# Designing a minibinder for type III secretion specific chlamydia chaperone 3

The target is type III secretion specific chlamydia chaperone 3 from Parachlamydiales, or possibly one domain of it.

Target sequence: MDRMEEFQIPKDVIKKLKNVDLIRQEMSEGKNLKDIIGYTDETMEKFYGAAYRLFQAKEYEKASDAFLFLTTLDPQVHNYWLGLGMSEQLKKEYEGALVAYGMAVMTEMSNPVPHYHSASCYLAVGDDENAKASLLLAIEYAGEQEHFFKIKQQAESALTQLSK

Starting binder: MRFRISIILLVIGIIVEQILEKAKKSDDPHFRLVSKRVKKYLKELEKKKDRIEDKFESFLKLFAEEEKKEE

Co-folded model of the target and the binder:
């Protein structure tokens, strides 16, 4: 069986994708591009695994392309935006990284992780004011939640090092 | 399989419109700052002609080759 056919977009879907008004209508009904194309959750998980492995292999240009693909297919998934931001940051593309982290915030508004990474971007470009603001937000949203304990400590340490 | 650039930009534009609508309703200055950056980012994406399509095709090819190598 040709596995490339599993990920091919059916010809009838390609015709639908040429109709801008239909796509806008379907997306207004709550569908994402992945739904219009017909990718299953299993396929999306395989795509994410591949993007993650590219990131682990330090192939940040390819990882960035893969995470951009994922955010286009489903913009509501926090980890797709976070992966895009981290890949862009490691390429030293800080403006693009900050956009991706901002989008990650909007998918989970109480998550401290993108604020912490945004602070790293601000520090790298010498914007200490926004770095401090981002670190304070990371500390605030981490709160007393056990699974954010490590990132809270990292943010507190970075804030101290930034200090006067 | 090729994703047309107009489809990619349409989808990203719709996503940004949805987020900007939420930012307006919240009045949160943090969302205003994010809105400005997203608008600039979209303008940069519009300048990237067919390169986005090629990047997506390259990922799909690499992904398909990985799937073939698995038992």
């Amino acid at each position: 069986m040709d596995r490339m056919e599993e990920f091919q977009i059916p010809k009838d879907v390609i015709k639908k994708l040429k109709n801008v008004d239909l796509i806008r209508q379907e997306m207004s009904e709550g569908k994402n591009l992945k739904d219009i194309i017909g990718y299953t959750d299993e396929t999306m998980e395989k795509f994410y695994g591949a993007a993650y492995r590219l990131f682990q292999a330090k192939e940040y240009e390819k990882a960035s392309d893969a995470f951009l693909f994922l955010t286009t297919l489903d913009p509501q998934v926090h980890n797709y935006w976070l992966g895009l931001g981290m890949s862009e940051q490691l390429k030293k593309e800080y403006e693009g990284a900050l956009v991706a982290y901002g989008m990650a915030v909007m998918t989970e508004m109480s998550n401290p992780v993108p604020h912490y990474h945004s602070a790293s971007c601000y520090l790298a470009v010498g914007d200490d004011e926004n770095a401090k603001a981002s670190l304070l937000l990371a500390i605030e949203y981490a709160g007393e939640q056990e699974h954010f304990f490590k990132i809270k400590q990292q943010a507190e340490s970075a804030l101290t090092q930034l200090s006067k | 399989m090729r994703f047309r650039i107009s489809i990619i930009l349409l989808v990203i534009g719709i996503i940004v419109e949805q987020i900007l609508e939420k930012a307006k309703k919240s009045d949160d200055p943090h969302f205003r700052l994010v809105s400005k950056r997203v608008k600039k980012y979209l303008k940069e994406l519009e300048k990237k002609k067919d390169r986005i399509e090629d990047k997506f095709e390259s990922f799909l090819k690499l992904f398909a080759e990985e799937e073939k190598k698995e038992e």

All structures and binding changes here are computed, not measured.

## F3I/F59Y

What follows from F3I in the binder's opening loop and F59Y in helix 2?

Prediction: The mutant ranks lower, with no reliable pose. F3 originally touches target I9, I37 and F69, while F59 nestles among target F47, A50, L54, A66 and F69. A hydroxyl may suit that greasy pocket poorly, though either replacement could be responsible.

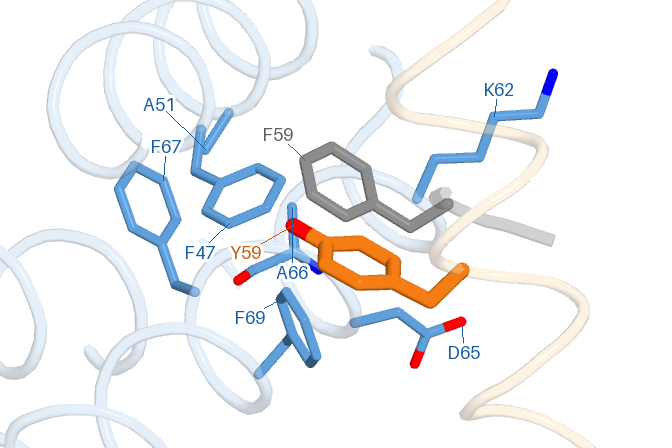
F59Y near target F47, A66 and F69, with the old side chain gray, the new one orange and target residues blue. Dashes in these pictures mark polar contacts in a single prediction; the text goes by what most predictions agree on, which may be fewer bonds.

## I7W

Does I7W, in helix 1, make a difference?

Prediction: The rank is essentially unchanged. Tryptophan keeps isoleucine's contact with target L17 and also reaches K18, so the extra bulk seems to fit without helping. The working design keeps I7.

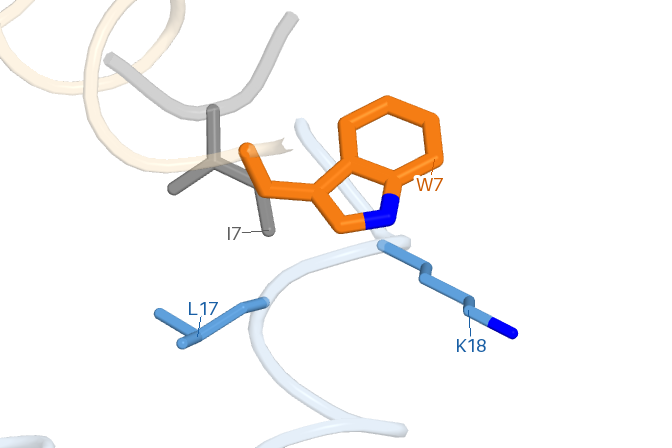
I7W beside target L17 and K18.

## L33V/R37L/F56I

How does helix 2 take L33V/R37L/F56I?

Prediction: The modelled interaction gets weaker. Leucine 37 still touches target L98 but cannot make arginine's hydrogen bond to Y122. Isoleucine 56 keeps target F69 and loses L68, while position 33 only grazes the target either way. Both losses could matter.

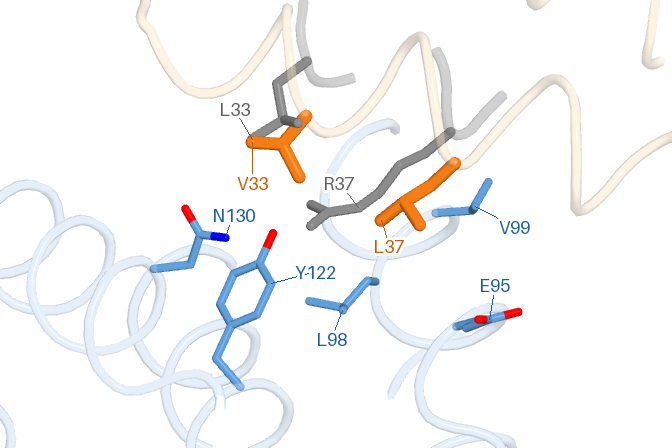
R37L and L33V near target L98, Y122 and N130.

## I19M/E66F/E67M

What comes of I19M in helix 1 with E66F/E67M in helix 2?

Prediction: This mutant ranks lower, and its placement is uncertain. I19 had rested against target M103 and M106. The glutamates had formed salt bridges, E66 with target R53 and E67 with target R3 and K46. Removing those charges is a plausible cause.

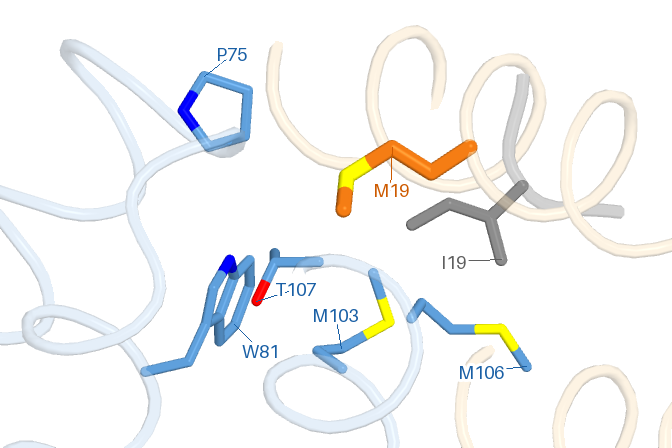
I19M near target M103 and M106.

## F56T

What does F56T do on its own?

Prediction: It ranks lower and yields no trustworthy pose. The phenylalanine ring covers target L68 and F69, a hydrophobic patch that small, polar threonine probably cannot fill.

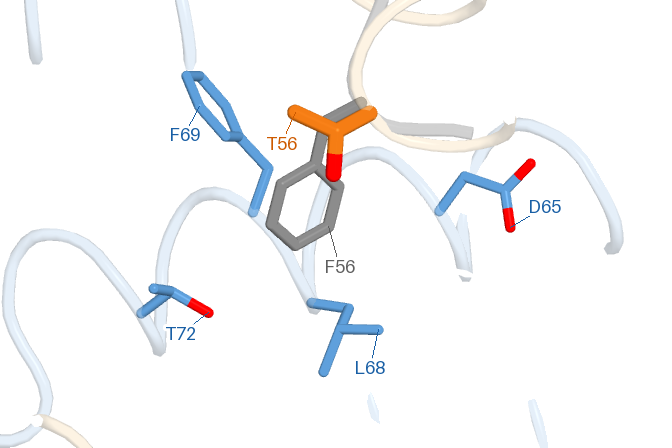
F56T near target L68 and F69.

## F63V

And F63V, farther along helix 2?

Prediction: The modelled interaction gets stronger. Valine retains target F7, K46 and F47, giving up A50. Nearby, binder L60 gains target F7 as E67 loses it, and binder A64 and E67 pack against target R3. A smaller side chain may let the helix settle better. F63V enters the working design.

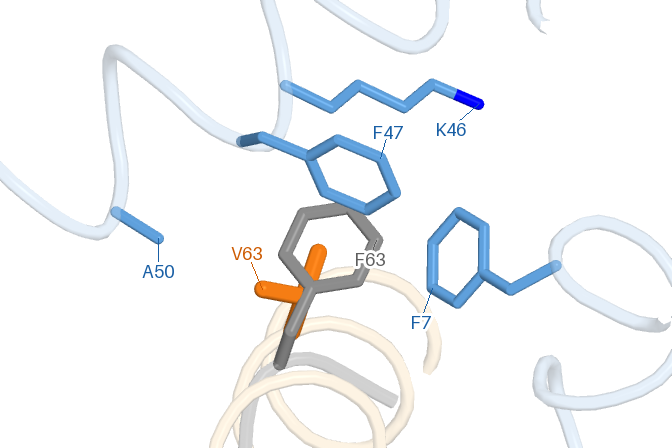
F63V among target F7, K46, F47 and A50.

## V38I/E70L

How does V38I/E70L, both in helix 2, compare?

Prediction: It ranks higher, and both replacements are kept. Position 38 moves from target V99 to M103, and binder I15 picks up target T72. Position 70 has no lasting contact before or after. Isoleucine's longer reach could explain the gain, but it is not tested alone.

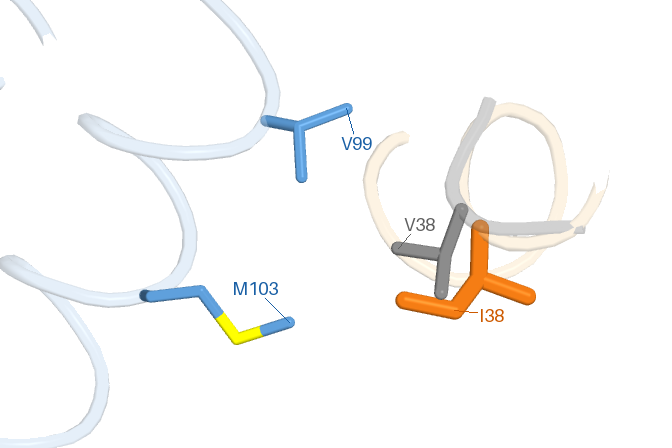
V38I beside target V99 and M103.

## K55R/A64L

What happens with K55R/A64L in helix 2?

Prediction: The modelled interaction weakens. Arginine 55 keeps lysine's salt bridge to target D65 but drops E61. Leucine 64 keeps target M4 and F7 but loses R3. Binder L60 and K61 also lose target M4, and L60 loses F7, suggesting that leucine props the surfaces apart.

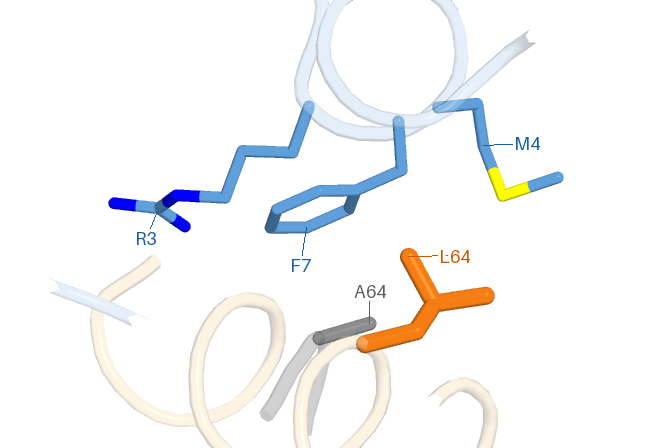
A64L beside target R3, M4 and F7.

## I15F/Q18M/F59V

Where does I15F/Q18M in helix 1, joined by F59V, land?

Prediction: It ranks far lower, and the binder shifts. Valine 59 loses target F47, A50, A51 and L54, probably leaving the pocket underfilled. Methionine 18 lacks glutamine's hydrogen bond to the target M27 backbone, and phenylalanine 15 trades target T72 for Q76 and M103. Any of these could contribute.

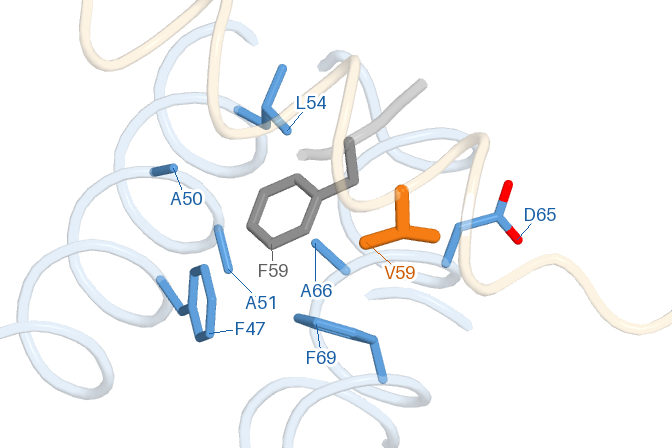
F59V near target F47, A50, L54 and F69.

## E67K

What does reversing a helix 2 charge with E67K do?

Prediction: The modelled interaction gets weaker. Glutamate lies against target R3 and K46, both positive. Lysine finds a salt bridge with target E6 but sits near K46, where repulsion may outweigh that gain.

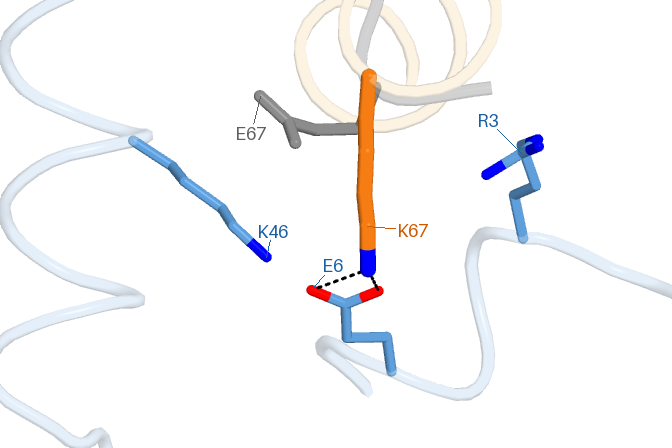
E67K among target R3, E6 and K46.

## K55R/S58R

How do the helix 2 arginines of K55R/S58R fare?

Prediction: The rank holds about level, and neither is adopted. Position 55 again keeps target D65 and loses E61, while 58 makes no stable contact as either residue. This points toward A64L as the likelier problem in K55R/A64L.

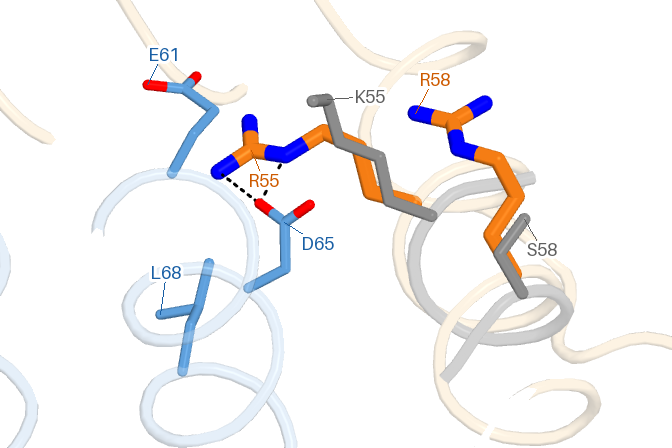
K55R and S58R near target E61, D65 and L68.

## F56K/E57W/K61M

What about F56K/E57W/K61M, clustered in helix 2?

Prediction: The modelled interaction becomes much weaker. Tryptophan 57 leans on target M4, which glutamate only brushed, and position 61 keeps touching M4. Lysine 56 loses target L68 and brings charge beside F69, making it the leading suspect given F56T.

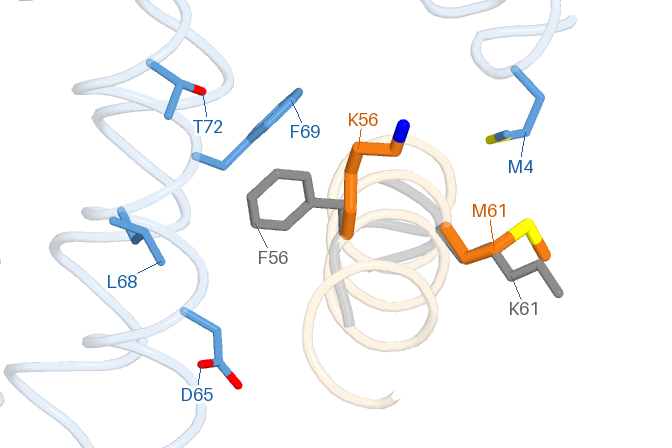
F56K and K61M near target M4, L68 and F69.

## F56H/E67L

How does the pair F56H/E67L rank?

Prediction: Far below the working design. Histidine, a smaller and more polar ring, keeps target F69 but misses L68. Leucine 67 still touches target R3 and K46 without complementing their charge. Both may be costly.

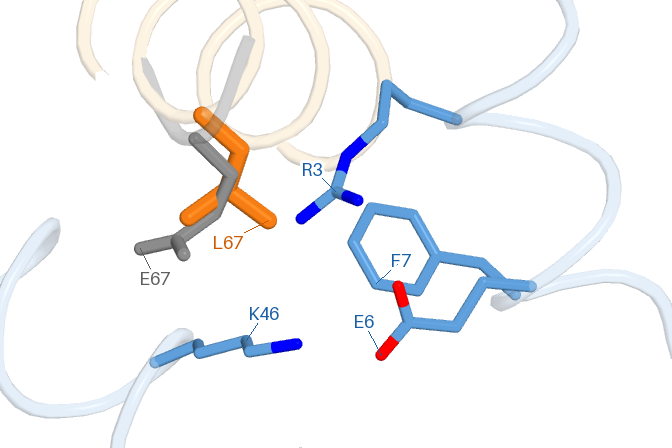
E67L near target R3 and K46.

## Y41W/E71Y

Does Y41W in helix 2, with E71Y at the tail, change anything?

Prediction: The ranking hardly moves. Tryptophan 41 adds target L68 to tyrosine's contact with V99. Tyrosine 71 exchanges a salt bridge with target R3 for a hydrogen bond and packing. The effects may be small or may cancel; neither replacement is kept.

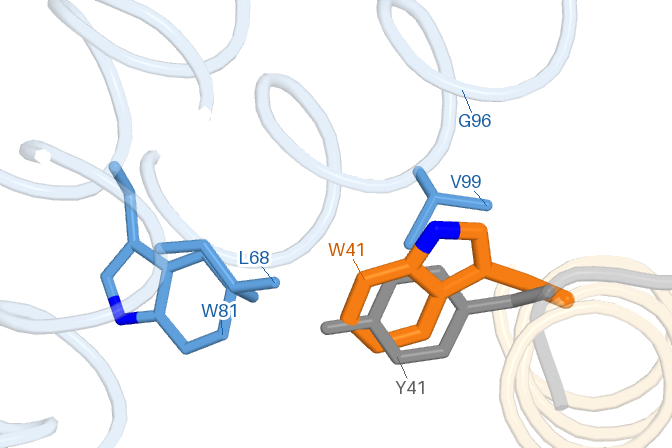
Y41W near target L68 and V99.

## F3I/I19V/H30F

What results from F3I/I19V/H30F, spanning the opening loop and both helices?

Prediction: The modelled interaction strengthens, and all three join the working design. Isoleucine 3 keeps target I9 and I37 but gives up Y39, F69 and L73. Valine 19 retains target M103 and M106. Phenylalanine 30 keeps target H115 and swaps L137 for V105. The contacts do not single out a cause, though F3I's acceptance here casts suspicion on its earlier partner, F59Y.

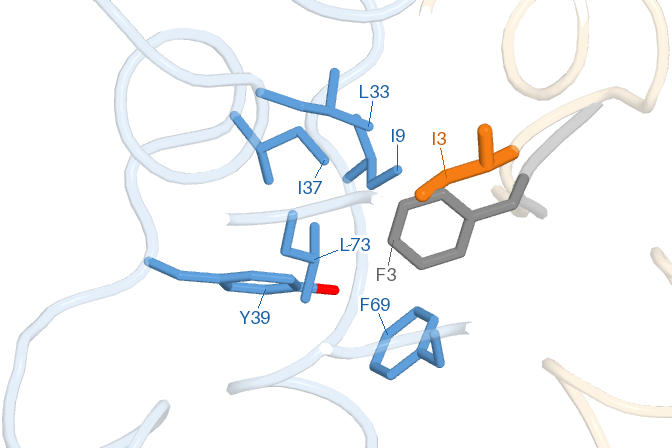
F3I near target I9, I37 and F69.

## R37S/K55E/E71R

How do R37S/K55E in helix 2 and E71R at the tail fare?

Prediction: The mutant ranks lower. Serine 37 loses arginine's salt bridge to target E95 and hydrogen bond to Y122. Glutamate 55 faces target D65 and arginine 71 faces target R3, turning salt bridges into like-charge pairs. A new hydrogen bond from 71 to the target M1 backbone apparently does not compensate.

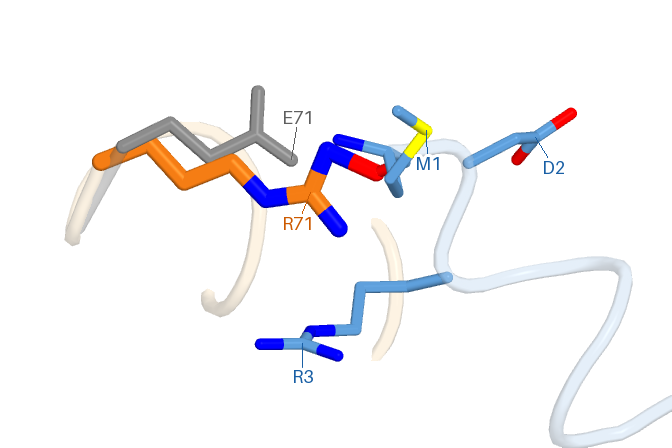
E71R near target M1, D2 and R3.

## What this target wants

The best design carries F3I/I19V/H30F/V38I/F63V/E70L and ranks far above the start, with a confidently modelled interface.

Final binder: MRIRISIILLVIGIIVEQVLEKAKKSDDPFFRLVSKRIKKYLKELEKKKDRIEDKFESFLKLVAEEEKKLE

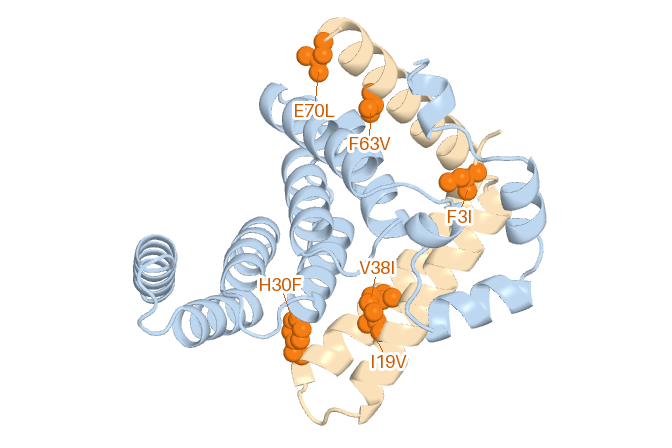
The final complex, with the target pale blue, the binder pale orange and side chains that differ from the start as orange spheres.

The predictions favor a hydrophobic core with phenylalanine at binder 56, over target L68 and F69, and at 59, in the pocket around target F47 and L54. The evidence is firmer for 56, where a replacement is tested alone. Near target F7, compact side chains do better: valine at 63 and probably alanine at 64. Binder I3, V19, F30 and I38 provide further nonpolar contact, though their individual value is unresolved.

Around that core, the predictions favor matched charges: binder R37 with target E95, K55 with target E61 and D65, E66 with target R53, and E67 and E71 with target K46 and R3. Only position 67 is tested alone. Avoid shrinking or adding polarity to the central phenylalanines, crowding position 64, or pairing like charges. Extra bulk at 7 or 41 brings more contact but no evident predicted benefit.